Our target was an amylopullulanase from Pelotomaculum, or possibly a single domain of that enzyme. Its site was a patch of strands and adjoining loops, where threonines mixed with hydrophobic side chains.

Target sequence: MSLTWTAVTGATSYNVKRANTAGGSYTTLATIVTETNYSDTIITNGTTYYYVVTAVNANGESGNSNEVSVTPQEPQPGSPTVYRLQQTMLK

Starting antibody Fv: VH: QVQLQESGPGLVAPSQSLSITCTVSGFSLTSVAVNWVRQPPGKGLEWLGMILKNGATIYNSALKSRLSISKDNSKSQVFLKMNSLHTDDTARYYCARGKSRSLDYWGQGTTVTVSS VL: DIVLTQSPASLSASVGETVTITCRASGNIYNNLAWYQQKQGKSPQLLVYYANNLADGVPSRFSGSGSGTQYSLKINSLQPDDFGSYYCQHFFKRLTFGGGTKLEIK

The predicted pose of the binder on its target:
Amino acid sequence: MSLTWTAVTGATSYNVKRANTAGGSYTTLATIVTETNYSDTIITNGTTYYYVVTAVNANGESGNSNEVSVTPQEPQPGSPTVYRLQQTMLK
Amino acid sequence: QVQLQESGPGLVAPSQSLSITCTVSGFSLTSVAVNWVRQPPGKGLEWLGMILKNGATIYNSALKSRLSISKDNSKSQVFLKMNSLHTDDTARYYCARGKSRSLDYWGQGTTVTVSS
Amino acid sequence: DIVLTQSPASLSASVGETVTITCRASGNIYNNLAWYQQKQGKSPQLLVYYANNLADGVPSRFSGSGSGTQYSLKINSLQPDDFGSYYCQHFFKRLTFGGGTKLEIK
């Protein structure tokens, strides 16, 4: 399962976060993500996951992006799922 | 094609400083992070630190007081400096490109021997 | 910091066998795990990223698996070119390597 987002001008890296509840308590899956994509391979088919991303620069970490909800299905060979997050504002 | 190549002093005396240059091609230092890794003879890999696309650095916490990583984006060069060398710093030193939270391209490494 | 423990430290196997190498993390690393192959006298080469994605050009007889704190690299039908050392790697805030596993011909 892959996430993508539009690069934020001035960002040096991103943090990727996941929750099991909409708007809920996010767990940080990765920090210092230097690309605008991330692969989350810790998924259970039929479980809904909620993702946000934040942008980071020398001044700190932004607020959350939009939240994306994902309910993975049984994977088929060669058919990866890609989800898109919208850009968040840097402080 | 992506390439990284290390160039270092070979032999250095204890208590002196080590300086190694990583010259890259096929990608821009403004778009990716570059990492430094060393390997003592017959031993495993040890990460030293990285420099992010904006020039910010992150170091191995055990070595932070002796390390400095910098770069010159226009020359496509990344620099490693290590102070106060010990014989235990004898190793093959690599630079490697960061991608997908891993190191996808490595230089061939340069051997540094710390000896009197 | 997260510590990665590889097992076994060394392994002998014959061409055509299937082997499994394990990497255990001291805390949850959320599949942020890579595997590398290093042949004698050569630089490491990336095999697997995000625990189970093969890097470009890596033969399909290699596969990565695991979650949480326990991860594995499986090599089906060993070829002569597969002998060497294998390292796992984690990256969250800092990057760390496992101690390595040496795979030798029997």
């Amino acid at each position: 399962m892959s996430l993508t987002w539009t690069a934020v001008t001035g960002a040096t890296s991103y943090n990727v976060k996941r929750a099991n509840t909409a708007g809920g308590s996010y767990t940080t899956l990765a920090t210092i993500v230097t690309e605008t994509n991330y692969s989350d391979t810790i998924i259970t088919n039929g479980t809904t996951y909620y993702y946000v991303v934040t942008a980071v620069n020398a001044n700190g970490e932004s607020g959350n992006s939009n939240e994306v909800s994902v309910t993975p299905q049984e994977p088929q060979p060669g058919s990866p799922t890609v989800y898109r997050l919208q850009q968040t504002m840097l402080k | 094609q992506v390439q990284l190549q290390e160039s270092g002093p070979g032999l250095v005396a204890p208590s002196q400083s080590l300086s190694i240059t990583c010259t890259v091609s096929g990608f821009s230092l403004t778009s990716v992070a570059v990492n430094w890794v060393r390997q003592p003879p017959g031993k495993g890999l040890e990460w030293l630190g990285m420099i992010l696309k904006n020039g910010a650095t992150i170091y191995n916490s055990a070595l932070k007081s002796r390390l400095s990583i910098s770069k010159d984006n226009s020359k496509s060069q990344v620099f490693l400096k290590m102070n106060s060398l010990h014989t235990d710093d004898t190793a093959r030193y690599y630079c490697a490109r960061g991608k997908s939270r891993s190191l996808d391209y490595w230089g061939q490494g340069t051997t540094v021997t710390v000896s009197s | 910091d997260i510590v990665l423990t590889q097992s076994p430290a060394s392994l002998s196997a014959s061409v055509g066998e299937t082997v499994t190498i394990t990497c255990r993390a001291s805390g949850n690393i959320y599949n942020n795990l890579a595997w590398y192959q290093q042949k004698q006298g050569k630089s490491p080469q990336l095999l697997v990223y995000y625990a189970n994605n093969l890097a470009d050009g890596v033969p399909s007889r290699f596969s990565g698996s695991g979650s949480g704190t326990q991860y594995s690299l499986k090599i089906n039908s060993l070829q002569p070119d597969d002998f060497g050392s294998y390292y796992c790697q984690h990256f969250f805030k800092r990057l760390t390597f496992g101690g390595g596993t040496k795979l030798e011909i029997k």

With each chain numbered sequentially, the site covered target T12, T27 through E35, Y38, S39, T41 and I42. Structures and effects alike were computed, not measured, with each design scored on its predicted interface.

## Design 1

Heavy R101→T scored far below the starting antibody, our first reference. In CDR-H3, the arginine had rested against target A30 and Y38 and hydrogen-bonded to the backbone of T31 and I32. With threonine, the complex could not be modelled confidently, perhaps because so short a side chain could not span those partners.

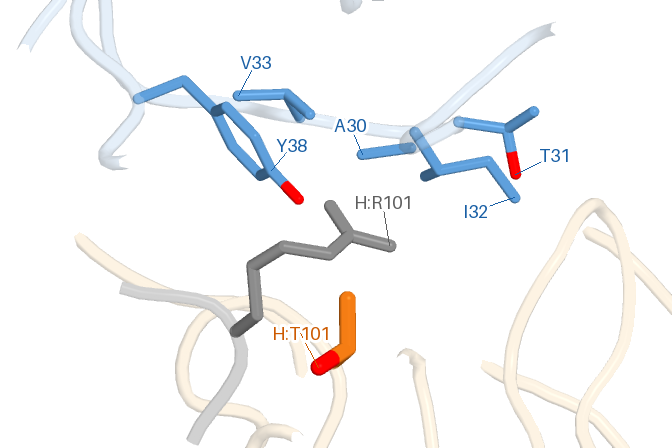
Heavy R101→T, with the old side chain in gray, the new in orange, and target A30 through V33 and Y38 in blue. Only one of the repeated predictions is pictured each time, with dashes for its possible hydrogen bonds; the text follows the consensus of the predictions, so the two can differ.

## Design 2

Light Y30→R with light Y50→F was predicted to be strongly deleterious. Light Y30, in CDR-L1, had covered target T27, L29 and I42, while light Y50, in CDR-L2, had met target Y38 and S39. No reliable binding mode emerged, and either the added charge or the lost hydroxyl could have contributed.

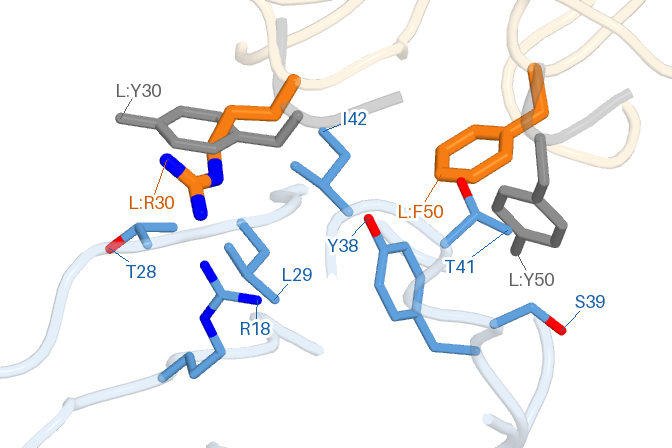
Light Y30→R and Y50→F near target L29, Y38, S39, T41 and I42.

## Design 3

Combining light Y50→L and light F92→S gave a much poorer predicted binder. The CDR-L3 phenylalanine had lain along target T28 through T31. Removing two rings probably cost considerable packing, but the docking was uncertain and the effects inseparable.

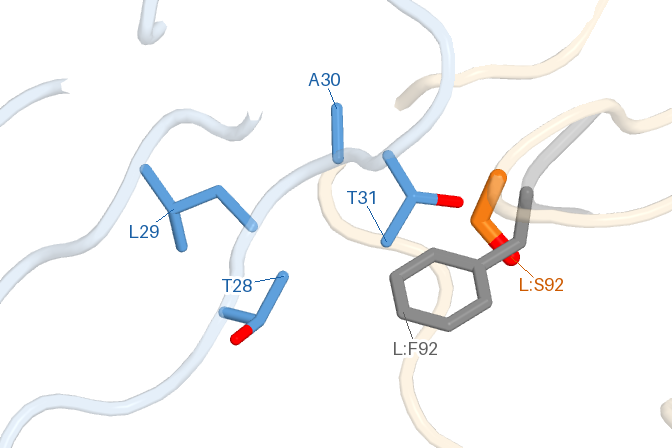
Light F92→S beside target T28 through T31.

## Design 4

Heavy K53→N was predicted to be beneficial, and this design became the reference. The CDR-H2 lysine had leaned on target T12, whereas asparagine only grazed T12 and T34. Lighter contact did not explain the gain, though shedding a flexible, charged side chain may have helped.

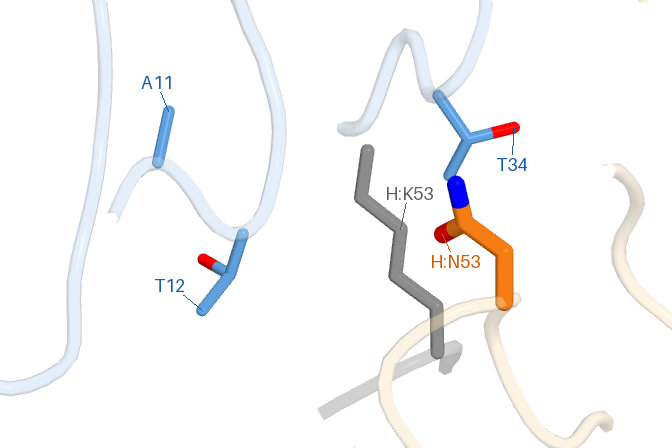
Heavy K53→N near target A11, T12 and T34.

## Design 5

Light Y30→K scored below the new reference. Lysine still reached target L29 and I42, and exchanged T27 for T28. Its slender chain presumably covered this largely hydrophobic patch less well than a broad ring.

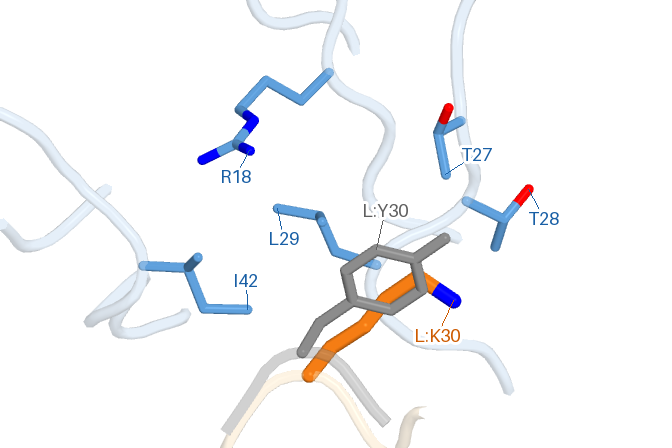
Light Y30→K with target T27, T28, L29 and I42.

## Design 6

Heavy R101→W was predicted to destabilize the complex severely. In this reference, arginine had contacted target A30 and Y38 and bonded to the T31 backbone. Tryptophan left the antibody's placement unresolved, suggesting that rigid bulk could not replace a flexible chain with a polar tip.

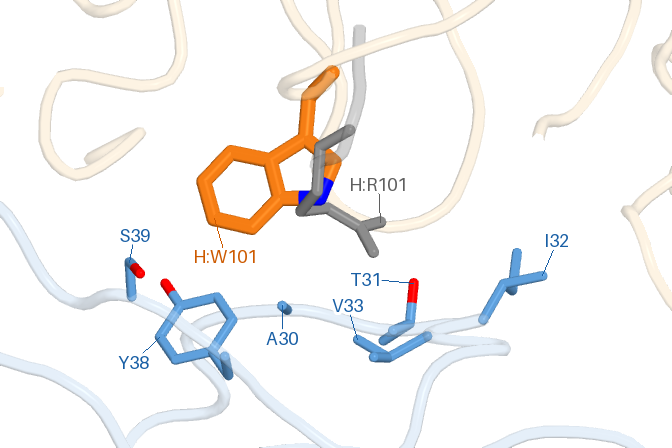
Heavy R101→W beside target A30 through V33, Y38 and S39.

## Design 7

With heavy L52→Q, the design scored far below the reference. This CDR-H2 leucine had joined heavy I58 and light F91 around target I32. No dependable arrangement was found, plausibly because an amide is costly to bury in a hydrophobic cluster.

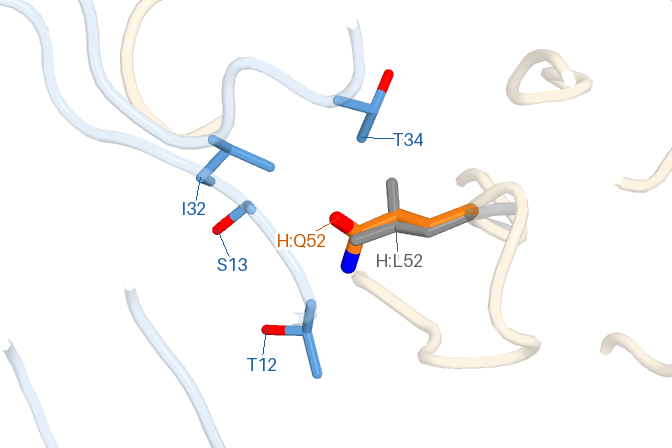
Heavy L52→Q near target T12, S13, I32 and T34.

## Design 8

Heavy K99→L plus heavy R101→Y, both in CDR-H3, made a far poorer predicted binder. The lysine had only brushed target E35, so losing the arginine's packing and backbone bonding seemed the likelier cause. The structure was too uncertain to check this, and neither substitution was tested alone.

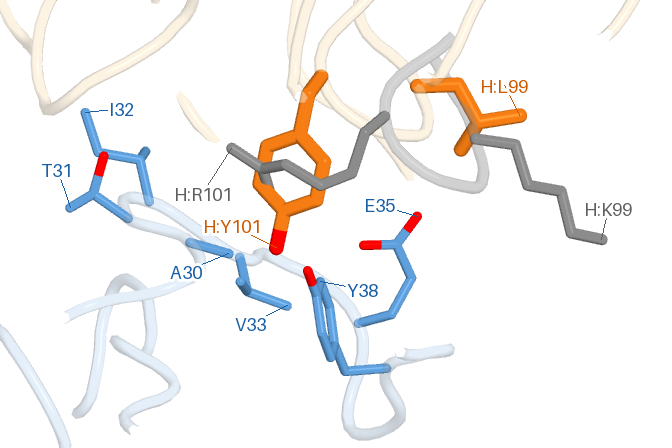
Heavy K99→L and R101→Y with target A30 through V33, E35 and Y38.

## Design 9

Light Y50→W was predicted to be highly deleterious. Tryptophan kept contact with target S39, but lost Y38 and the hydrogen bond from its own backbone to T41. Heavy R101 and light N32 also lost their packing against target Y38, so the larger ring appeared to disturb its neighbours too.

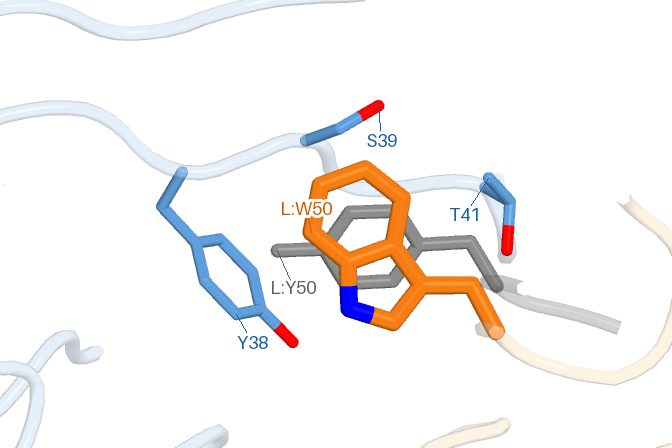
Light Y50→W beside target Y38, S39 and T41.

## Design 10

Heavy A33→N with heavy R101→Q was predicted to be roughly neutral, and neither was kept. In CDR-H1, alanine had made no consistent contact, while asparagine skimmed target I32 and T34. Glutamine only lightly touched target A30 through V33. Packing also disappeared between light N32 and target Y38, and between light F92 and target L29.

Why did those losses cost so little? The contacts gave no answer. Glutamine's long, polar side chain may have partly stood in for arginine, or the asparagine may have compensated.

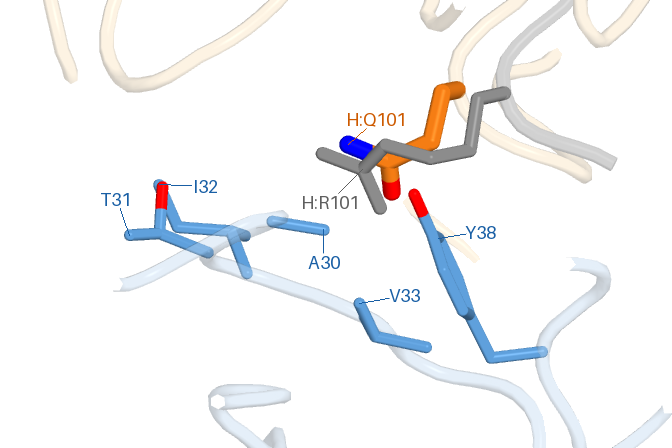
Heavy R101→Q near target A30 through V33 and Y38.

## Design 11

Light Y30→A scored far below the reference. Alanine offered little to cover target T27, L29 and I42, and no convincing complex emerged. Alongside the milder loss with lysine, this suggested that the patch needed a substantial nonpolar surface.

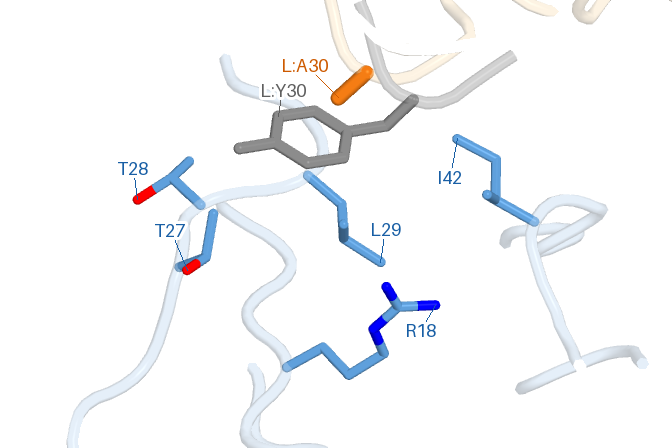
Light Y30→A with target T27, T28, L29 and I42.

## Design 12

Heavy R101→D was predicted to destabilize the complex greatly. Aspartate is short and negative, and its side chain cannot donate a hydrogen bond to the target T31 backbone as arginine had. That was a plausible cause, although the new geometry remained unclear.

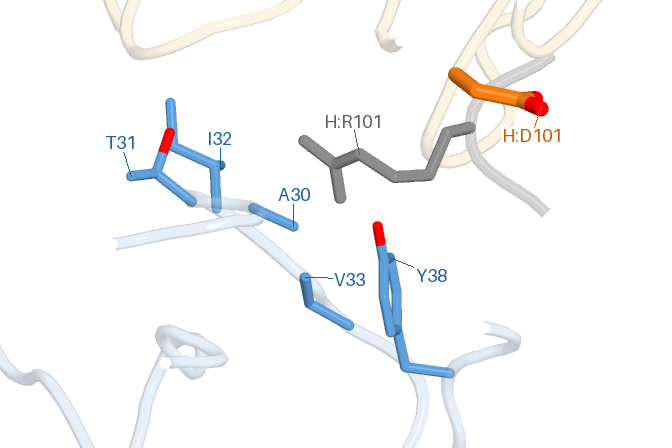
Heavy R101→D beside target A30 through V33 and Y38.

## Design 13

Pairing heavy I58→L with heavy R101→K produced a much poorer predicted binder, with no trustworthy orientation. Lysine kept the charge but lacked arginine's flat array of hydrogen-bond donors, while leucine altered the branching that CDR-H2 had presented to target I32. Either could have mattered, however conservative each looked.

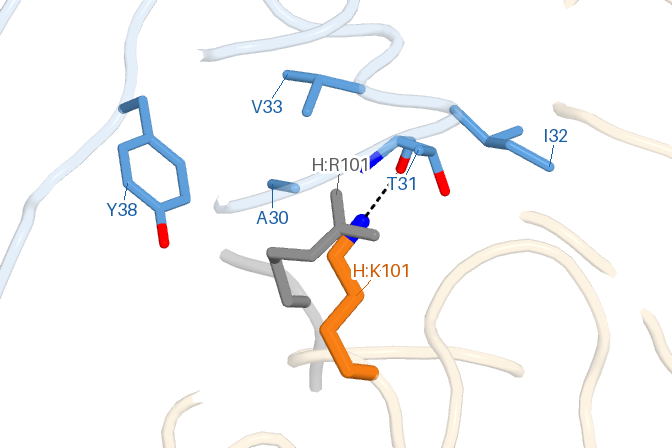
Heavy R101→K near target A30 through V33 and Y38.

## Design 14

Heavy A33→V with light N52→L was predicted to stabilize the complex, and both entered the reference. Valine settled against target T34, where alanine had lacked a steady partner. In CDR-L2, leucine turned a glancing contact with target T41 into real packing. Threonine's methyl group can suit such nonpolar neighbours, but we could not credit either substitution alone.

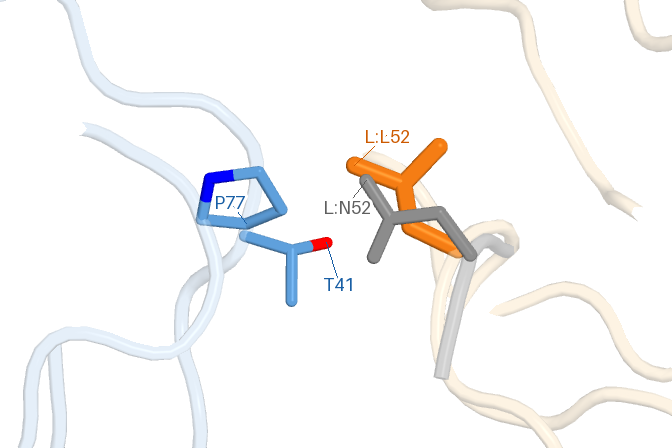
Light N52→L with target T41 and P77.

## Design 15

Light N53→T scored above that reference and was carried forward. This CDR-L2 asparagine had brushed target S39 and T41, and threonine retained only a faint contact with T41. The contacts left the improvement unexplained.

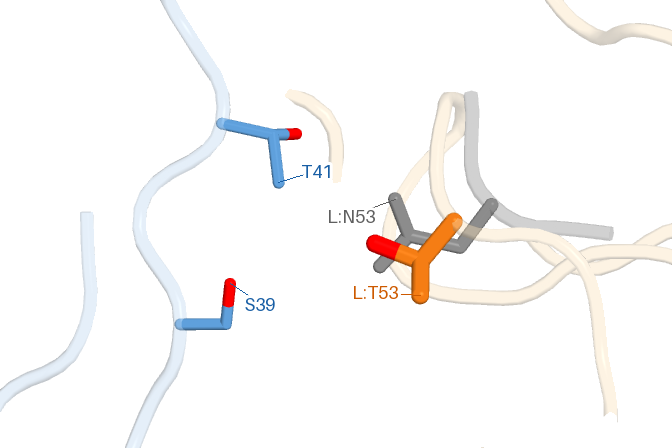
Light N53→T beside target S39 and T41.

## Design 16

Light Y50→I was predicted to be severely deleterious. Isoleucine merely grazed target S39 and T41, losing the Y38 contact and the backbone hydrogen bond. Heavy R101 also lost its bonds to target T31 and I32, and light N32 its packing against target Y38. As with tryptophan, a different shape here seemed to unsettle both chains.

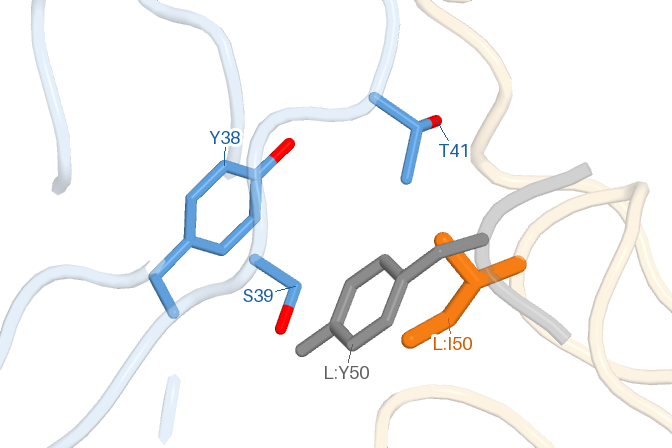
Light Y50→I near target Y38, S39 and T41.

## Design 17

Heavy V33→R together with heavy R101→Y scored far below the reference. A long, charged residue replaced the valine beside target T34, and a rigid ring replaced the arginine bonded to the target backbone. The complex was poorly defined, and we could not apportion the loss.

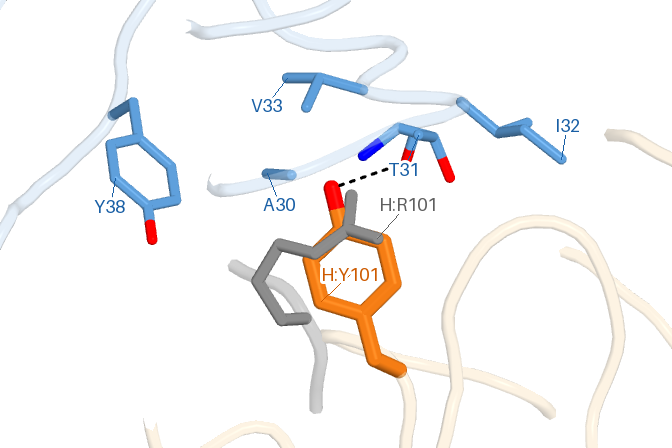
Heavy R101→Y with target A30 through V33 and Y38.

## What the predictions favored

Design 15 was the best overall and scored far above the start. It carried heavy A33→V, heavy K53→N, light N52→L and light N53→T.

Final sequences: VH: QVQLQESGPGLVAPSQSLSITCTVSGFSLTSVVVNWVRQPPGKGLEWLGMILNNGATIYNSALKSRLSISKDNSKSQVFLKMNSLHTDDTARYYCARGKSRSLDYWGQGTTVTVSS VL: DIVLTQSPASLSASVGETVTITCRASGNIYNNLAWYQQKQGKSPQLLVYYALTLADGVPSRFSGSGSGTQYSLKINSLQPDDFGSYYCQHFFKRLTFGGGTKLEIK

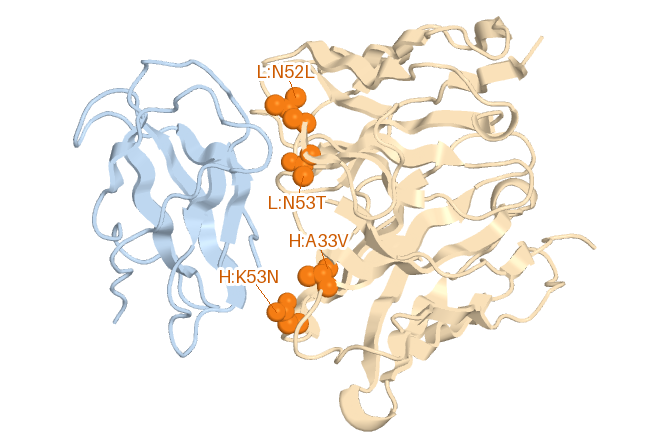
The final complex, with the target in pale blue, the antibody in pale orange, and substituted side chains as orange spheres.

So what did this target want? On the light chain, the predictions favored aromatic cover: Y30 over target L29 and I42, Y50 against target Y38, and probably F92 along target T28 through T31, although F92 was changed only in a pair. Light N31 and N32, never varied, supplied hydrogen bonds.

On the heavy chain, they favored hydrophobic L52, accompanied by I58, around target I32, and a long hydrogen-bond donor at position 101. Arginine filled that role, and glutamine, paired with heavy N33, was the only replacement to hold level.

Gains came around this core, from nonpolar heavy V33 and light L52 together against target threonines, and from small polar residues at position 53 of each chain. The predictions argued against short or aromatic residues at heavy 101, an amide at heavy 52, a tiny or positively charged residue at light 30, and a bulkier ring or an aliphatic side chain at light 50.